# Lab notes: a four-helix minibinder against the sulfur-carrier protein TusA

The most distinctive residue of this site was a cysteine on a surface loop of the target, followed directly by a proline. The target was TusA, the tRNA 2-thiouridine synthesizing protein A from Pseudomonadota, in which that cysteine is known for carrying sulfur toward tRNA modification. Everything below, structures and outcomes alike, was computed by a prediction model and never tested at the bench, so whether any of these designs really binds is unknown.

Target sequence: MDATQQTLDARGLNCPLPILRTRKSLGAMDAGETLQVLATDPGSVKDMESFCAQTGNELVSSGQEDGQFVFLIRKA

Starting binder sequence: SRAERRRIARELAEVLREIKELSKREKDLEKLKREALRRFRRILRGKGRRLERMMENLSENSKKVDSIDDFLDFLEAFIARVKRQ

Co-folded model of the target and the binder:
């Protein structure tokens, strides 16, 4: 469980880099593993929702704290 | 307007399809970038400050993309954002 969690730091990156980096990270993961993504681009919220819906990966949670967005995605 | 953004996204998607086809014959990533970004910029020029700023960011961020497949995904993600408000 702990070894299957990975964090992608995409803070400071703008469209479309957070999505590109998320796709690459998930591509290297096994099904059922989770990826935490950190971002600051507010457009990332809708982007991440659309990306997960289109790719079949599960958006487990989406939160905001102190101007940062935190996404938790489970690899399908 | 909403209709105009959808039309712009459609034009960008057509360019992406052409770049995908070109990538079957052209394997020089930098040549593909130059052609794709030139065509995207032409479509987005004069379409408002938001889209022009997005185009500037796209051009700068492309420098961080290191493969043809990643570059195609990069463009696709950009088009998805343009289509959304």
């Amino acid at each position: 469980m702990d070894a299957t969690q990975q964090t992608l730091d995409a803070r400071g990156l703008n469209c479309p880099l957070p999505i590109l980096r998320t796709r690459k990270s998930l591509g290297a993961m096994d099904a059922g593993e989770t990826l935490q993504v950190l971002a600051t681009d507010p457009g990332s919220v809708k982007d991440m929702e659309s990306f997960c819906a289109q790719t079949g990966n599960e958006l487990v949670s989406s939160g905001q704290e102190d101007g940062q967005f935190v996404f938790l995605i489970r690899k399908a | 307007s909403r209709a105009e953004r959808r039309r712009i996204a459609r034009e960008l998607a057509e360019v992406l399809r052409e770049i995908k086809e070109l990538s079957k014959r052209e394997k020089d990533l930098e040549k593909l970038k130059r052609e794709a970004l030139r065509r995207f910029r032409r479509i987005l020029r004069g379409k408002g400050r938001r889209l022009e700023r997005m185009m500037e960011n796209l051009s700068e961020n492309s420098k961080k993309v290191d493969s043809i497949d990643d570059f195609l995904d990069f463009l696709e993600a950009f088009i998805a954002r343009v289509k959304r408000q």

In the starting model, two binder helices covered the site. Helix 4 did most of the work. Its Phe74, Ala77 and Phe78 lay against the target's Pro16 and neighboring nonpolar residues, while Asp70, Arg81 and Arg84 paired with charged target residues on either side. Helix 3 contributed Leu58 and Asn61 near the target's Cys15 loop. Each design below carried one mutation on the parent, meaning the best design so far. A mutation was kept only if it was predicted to improve on the parent; otherwise the parent stayed as it was.

## Helix 4 over the Pro16 loop

The first design carried A77G. In the parent, the binder's Ala77 sat mid-helix against the target's Pro16 and Ile19. Scoring A77G suggested much poorer binding to the target. The model no longer settled on a placement for the binder, so no new contacts could be read. Glycine has no side chain to fill the space and tends to loosen helices, which probably both counted against it.

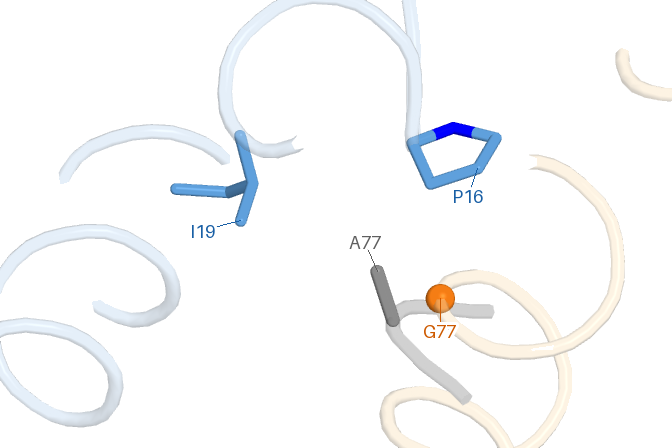
Close-up of A77G, with the old side chain in gray, the new one in orange and the target's Pro16 and Ile19 in blue. Only one of the repeated predictions is pictured each time, with dashes for its possible hydrogen bonds; some don't hold up in repeat predictions, and the text doesn't count them.

R81Q came next. The binder's Arg81, one turn further along helix 4, formed salt bridges with the target's Asp41 and Asp47 and also lay against Cys15 and Gly43. With R81Q in the sequence, predicted affinity was far lower. The binding pose became uncertain. Glutamine is polar but uncharged, so it could not have replaced either salt bridge, a likely reason for the drop.

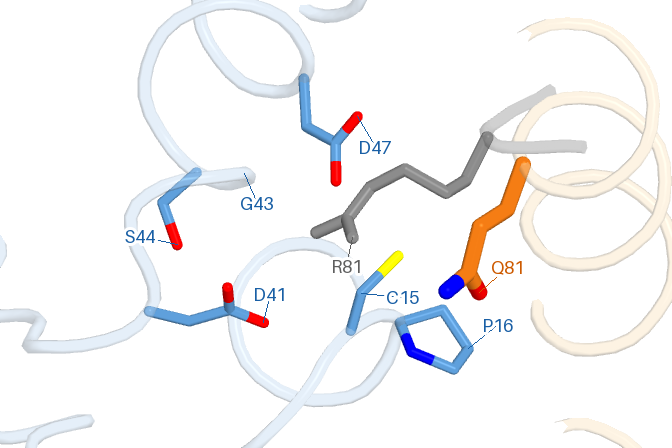
Close-up of R81Q, with the target's Cys15, Pro16, Asp41, Gly43, Ser44 and Asp47 drawn.

F74L changed the binder's Phe74, whose ring rested on the target's Pro16, Leu17 and Leu20. The flag on F74L was a possible large loss of affinity. No dependable pose came back from the model. Leucine is nonpolar too, so greasiness alone was apparently not enough; the smaller, non-aromatic side chain probably covered less of this surface.

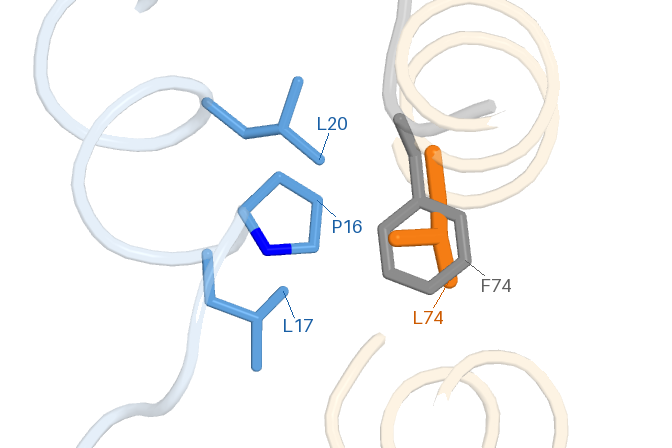
Close-up of F74L, with the target's Pro16, Leu17 and Leu20 drawn.

F78Y altered the binder's Phe78, which packed on the target's Pro16 near the far end of the nonpolar stretch. Grafting F78Y onto the parent was predicted to loosen its grip on the target severely. Here too the model could not place the binder with any certainty. Tyrosine keeps the ring and adds one hydroxyl, which may have suited a nonpolar contact poorly, though the contacts do not explain so large a drop.

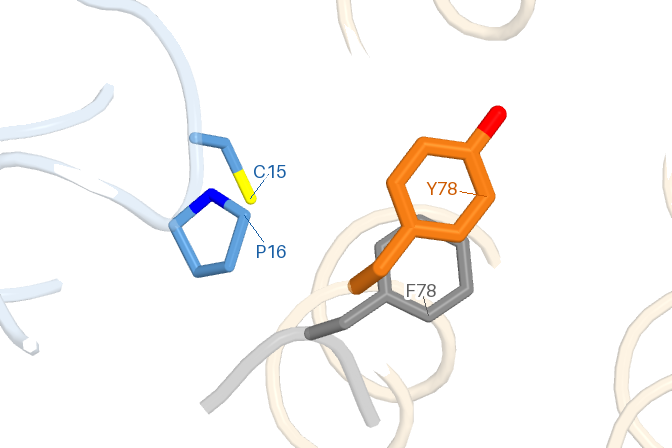
Close-up of F78Y, with the target's Cys15 and Pro16 drawn.

F74S returned to Phe74 and its contacts with the target's Pro16, Leu17 and Leu20. The predicted interface of F74S was likely much worse than the parent's. Its pose was unreliable, leaving no contacts to compare. Serine is small and polar, so it probably left the target's nonpolar patch largely uncovered.

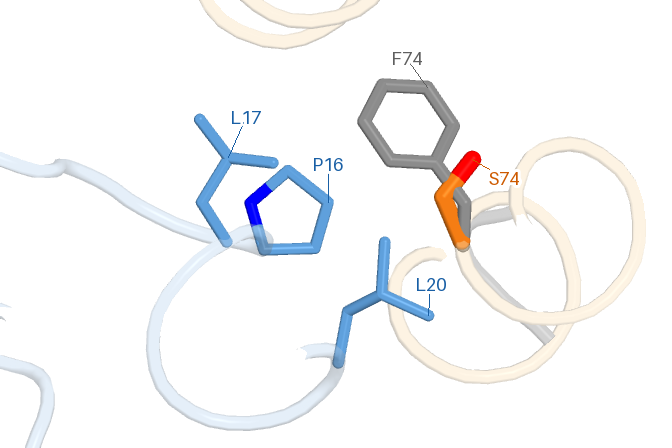
Close-up of F74S, with the target's Pro16, Leu17 and Leu20 drawn.

A77L revisited Ala77, which touched the target's Pro16 and Ile19. Scoring A77L suggested better binding to the target, a plain gain, and the mutation was carried forward into the parent. Leu77 kept both contacts and added the target's Leu20. Elsewhere, the binder's Lys64 came to rest on Leu17 and its Asp73 formed a salt bridge with Arg23, while Phe78 lost its firm packing on Pro16. The larger nonpolar side chain probably filled space that alanine had left open.

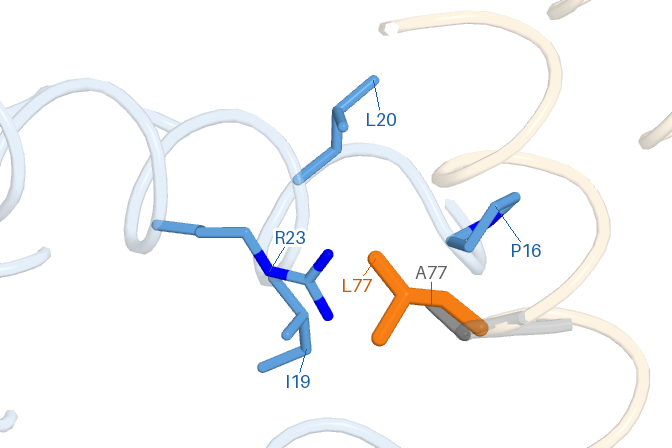
Close-up of A77L, with the target's Pro16, Ile19, Leu20 and Arg23 drawn.

## Helix 3 at the Cys15 loop, and the end of helix 4

With Leu77 now in the parent, N61L turned to helix 3. The binder's Asn61 used its side chain to hydrogen-bond the target backbone at Asn14 and Cys15, and it also packed on Leu17. Once N61L was in the sequence, affinity was predicted to be far lower. The model lost confidence in where the binder sat. Leucine placed a nonpolar side chain where a polar one had faced the loop backbone, a likely mismatch.

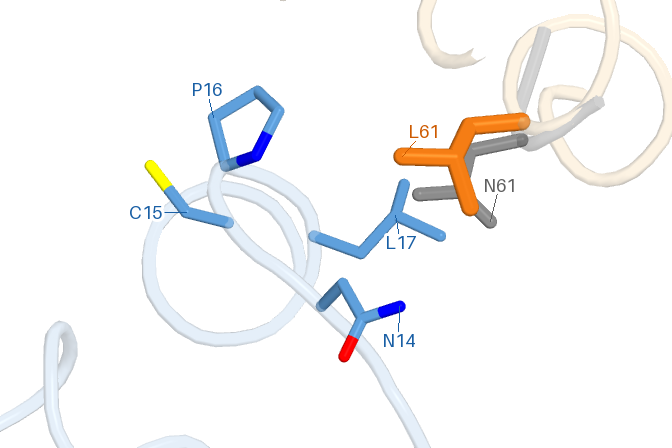
Close-up of N61L, with the target's Asn14, Cys15, Pro16 and Leu17 drawn.

R84Q worked near the end of helix 4, where the binder's Arg84 formed a salt bridge with the target's Asp47 and packed on Lys46 and Asp47. The flag on R84Q was a possible large loss of affinity. Gln84 made a hydrogen bond to the target's Ser50 instead. That bond evidently did not compensate, probably because an uncharged side chain cannot pair with Asp47 as arginine did.

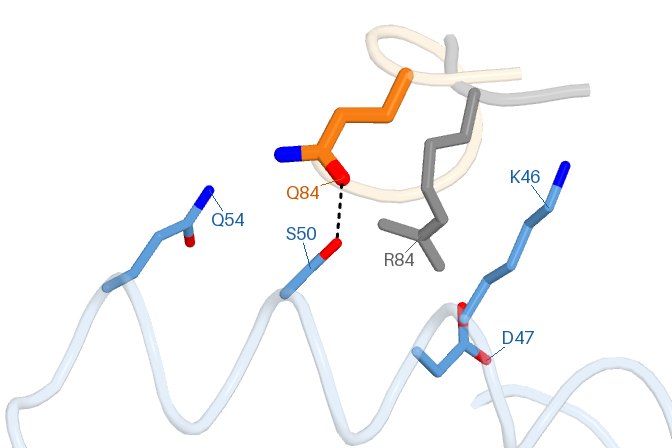
Close-up of R84Q, with the target's Lys46, Asp47, Ser50 and Gln54 drawn.

F74V tried another nonpolar side chain in place of Phe74, which still lay on the target's Pro16, Leu17 and Leu20. Grafting F74V onto the parent was predicted to weaken its grip on the target greatly. The resulting pose could not be trusted. Valine is much smaller than phenylalanine and has no ring, so it likely covered too little of the patch.

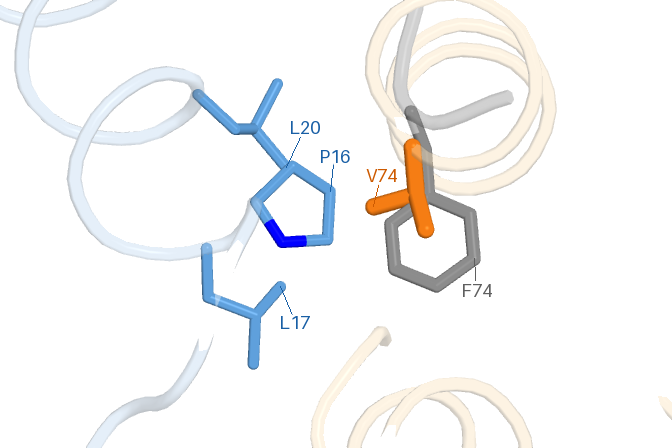
Close-up of F74V, with the target's Pro16, Leu17 and Leu20 drawn.

R84K exchanged one positive charge for another at Arg84, the partner of the target's Asp47 and neighbor of Lys46. The predicted interface of R84K was likely much worse than the parent's. The model gave no clear placement. Since lysine keeps the charge, charge alone seemed insufficient; arginine's larger, flatter charged group may have mattered.

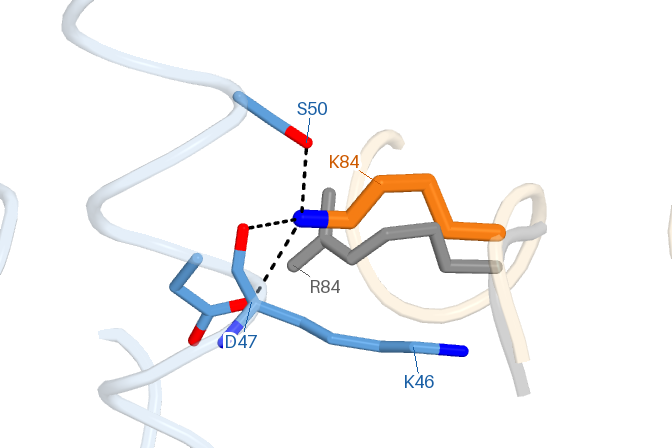
Close-up of R84K, with the target's Lys46, Asp47 and Ser50 drawn.

F74R put a long, charged side chain in place of Phe74, again at the target's Pro16, Leu17 and Leu20. Scoring F74R suggested much poorer binding to the target. No pose was firm enough to yield contacts. Arginine has ample length, but its positive charge was probably a poor match for a nonpolar surface.

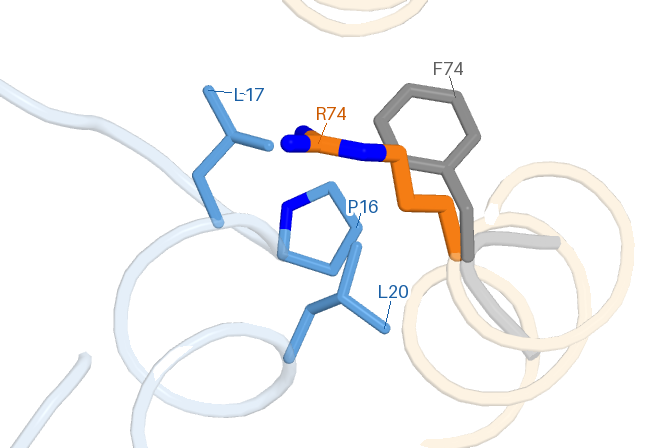
Close-up of F74R, with the variant laid onto the earlier design's pose and the target's Pro16, Leu17 and Leu20 drawn.

## Phe78, Leu77 and the loop between the helices

F78M replaced the binder's Phe78, which in the current parent only grazed the target's Cys15 and Pro16. With F78M in place, predicted affinity was far lower. Met78 actually packed on Pro16, but Arg81 lost its salt bridge with the target's Asp41 and its packing against Gly43 and Asp47. The disturbed arginine may account for the drop better than anything at position 78 itself.

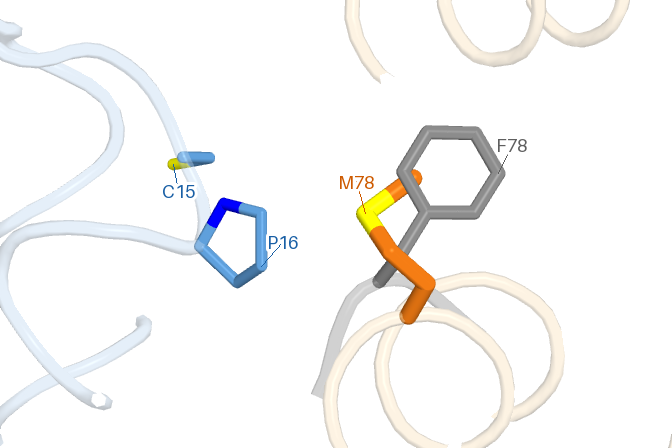
Close-up of F78M, with the target's Cys15 and Pro16 drawn.

F78Y was then tried again, this time with Leu77 beside it and with Phe78 making only light contact with the target's Cys15 and Pro16. The flag on F78Y was once more a possible large loss of affinity. Tyr78 held no lasting contact with the target. Arg81 no longer packed on Gly43, nor Arg84 on Lys46 and Asp47. The added hydroxyl may have been unwelcome here, but why its effect reached so far is not clear from the contacts.

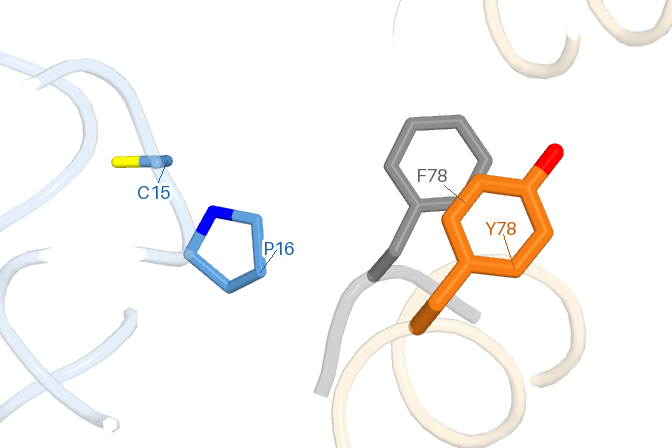
Close-up of F78Y, with the target's Cys15 and Pro16 drawn.

L77V trimmed the binder's Leu77, which packed on the target's Pro16, Ile19 and Leu20. Grafting L77V onto the parent was predicted to loosen its grip on the target by a wide margin. Val77 still met Pro16 and Ile19 but not Leu20, and Lys64 came away from Leu17. Valine is shorter than leucine, so it probably could not cover the same nonpolar surface.

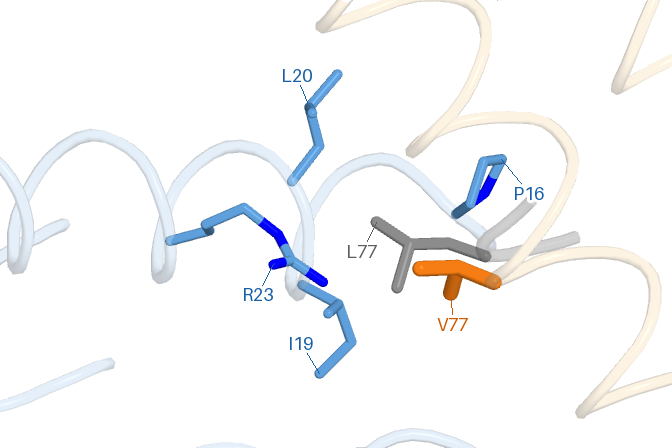
Close-up of L77V, with the target's Pro16, Ile19, Leu20 and Arg23 drawn.

D66K reversed a charge in the loop joining helices 3 and 4, where the binder's Asp66 had no lasting contact with the target. The predicted interface of D66K was likely about equal to the parent's, so the parent kept Asp66. Lys66 did not reach the target either, although Arg84 now packed on the target's Ser50. A side chain so far from the surface probably had little to act on.

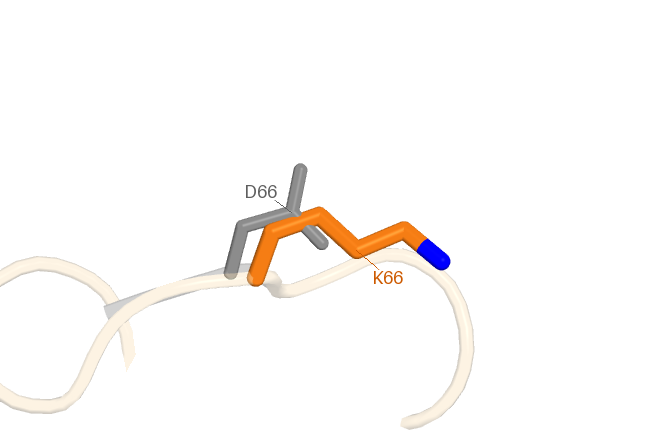
Close-up of D66K, with no target residue close enough to be drawn.

## The charged positions of helix 4, and Asn61

R81N shortened the binder's Arg81, which still bridged the target's Asp41 and Asp47 and packed on Cys15, Gly43 and Asp47. Scoring R81N suggested much poorer binding to the target. The model could not decide on a pose. Asparagine is short and uncharged, so it likely could not serve the two aspartates.

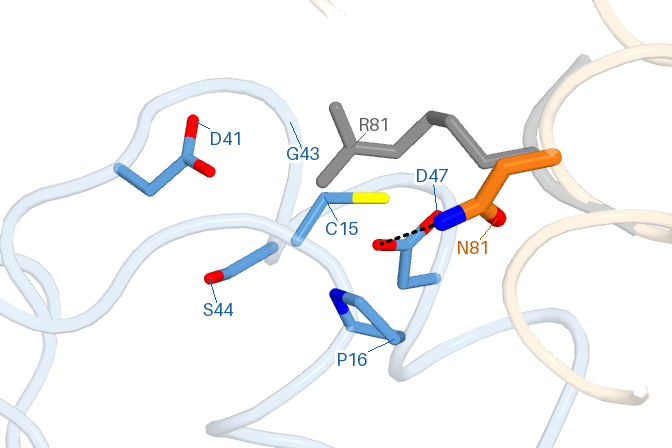
Close-up of R81N, with the target's Cys15, Pro16, Asp41, Gly43, Ser44 and Asp47 drawn.

D70N removed the charge from the binder's Asp70, near the start of helix 4, which packed on the target's Lys24 and formed a salt bridge with it. Once D70N was in the sequence, affinity was predicted to fall sharply. The binder's position became doubtful. Asparagine is close to aspartate in size, so the missing negative charge opposite Lys24 was the likeliest cause.

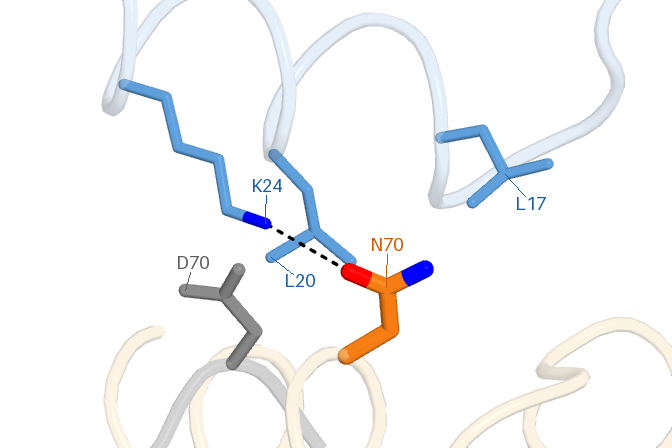
Close-up of D70N, with the target's Leu17, Leu20 and Lys24 drawn.

R81Y offered an aromatic ring in place of Arg81 and its contacts with the target's Asp41, Asp47, Cys15 and Gly43. The flag on R81Y was a possible large loss of affinity. Tyr81 kept only the contact with Cys15, and Arg84 stopped packing on Lys46 and Asp47. An uncharged ring could not have replaced the salt bridges, which probably outweighed its bulk.

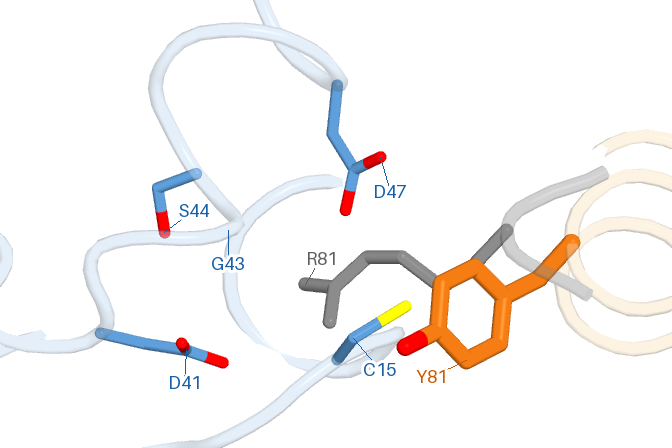
Close-up of R81Y, with the target's Cys15, Asp41, Gly43, Ser44 and Asp47 drawn.

N61S came back to the binder's Asn61, with its side-chain hydrogen bonds to the target backbone at Asn14 and Cys15 and its packing on Leu17. Grafting N61S onto the parent was predicted to improve its grip on the target greatly, and the mutation was carried forward. Ser61 kept the Leu17 contact, but the hydrogen bonds were no longer seen. Lys64 now also packed on the target's Leu13, and Arg84 gained a hydrogen bond to Ser50. A smaller polar side chain may simply have fitted better against the loop, though the contacts do not fully explain so large a gain.

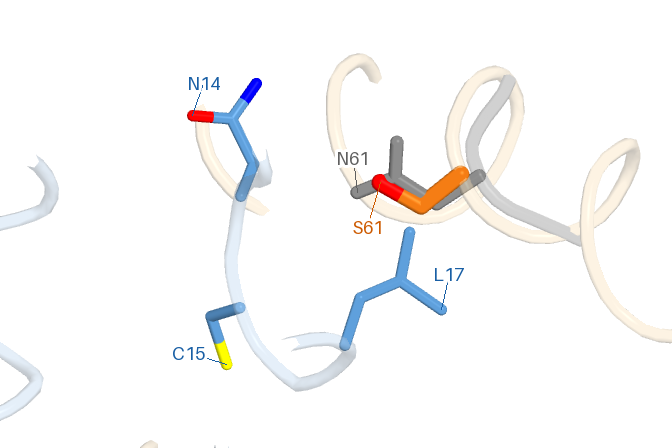
Close-up of N61S, with the target's Asn14, Cys15 and Leu17 drawn.

## The complete interface

The best design overall was the last one, which differed from the starting binder by A77L and N61S. It was predicted to bind far better than the start, and the model was confident in its interface.

Final binder sequence: SRAERRRIARELAEVLREIKELSKREKDLEKLKREALRRFRRILRGKGRRLERMMENLSESSKKVDSIDDFLDFLELFIARVKRQ

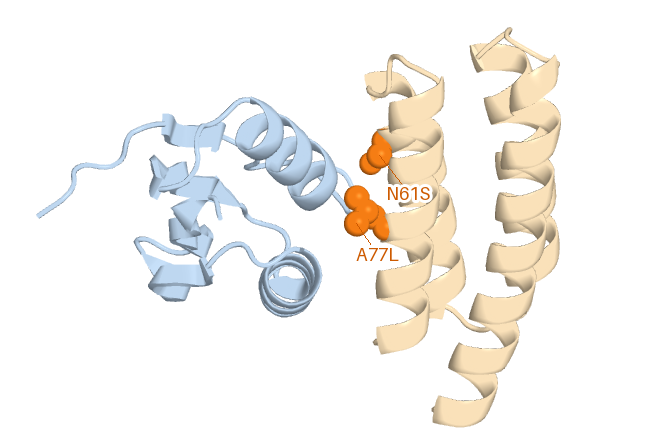
The whole final complex, with the target in pale blue, the binder in pale orange and the side chains that differ from the start as orange spheres.

## What this target wants from a binder

The predictions favored a nonpolar center flanked by well-placed charges. Over the target's Pro16, Leu17 and Leu20, position 74 called for phenylalanine: leucine, valine, serine and arginine were all predicted to be far worse. Beside it, position 77 favored leucine, which reached Pro16, Ile19 and Leu20. Alanine was weaker, and glycine and valine fell well behind the parents they were tried on.

Position 78 favored phenylalanine over tyrosine and methionine, even when it touched the target only lightly. The reason remained unclear, so it is best treated as a sensitive position rather than a spare one.

The charges needed to be specific. Position 81 favored arginine facing the target's Asp41 and Asp47, and none of the uncharged replacements sufficed. Position 84 also favored arginine, near Asp47 and Ser50, and even lysine was a poor substitute. Position 70 favored aspartate opposite Lys24. In the final model Asp73 paired with Arg23 and Lys64 packed on Leu13 and Leu17, but neither position was varied, so their own worth is untested.

At the Cys15 loop, position 61 favored a small polar side chain. Serine was predicted to be far better than asparagine, despite losing its hydrogen bonds, and leucine far worse. Position 66, out in the loop, tolerated a change of charge without clear benefit.

For this site, then, the predictions favor keeping the aromatic ring at 74, filling the space at 77 with leucine, and matching the target's charges with arginine or aspartate as needed. They advise against trimming the nonpolar center, neutralizing the salt-bridging residues, or placing a greasy side chain against the Cys15 loop at position 61.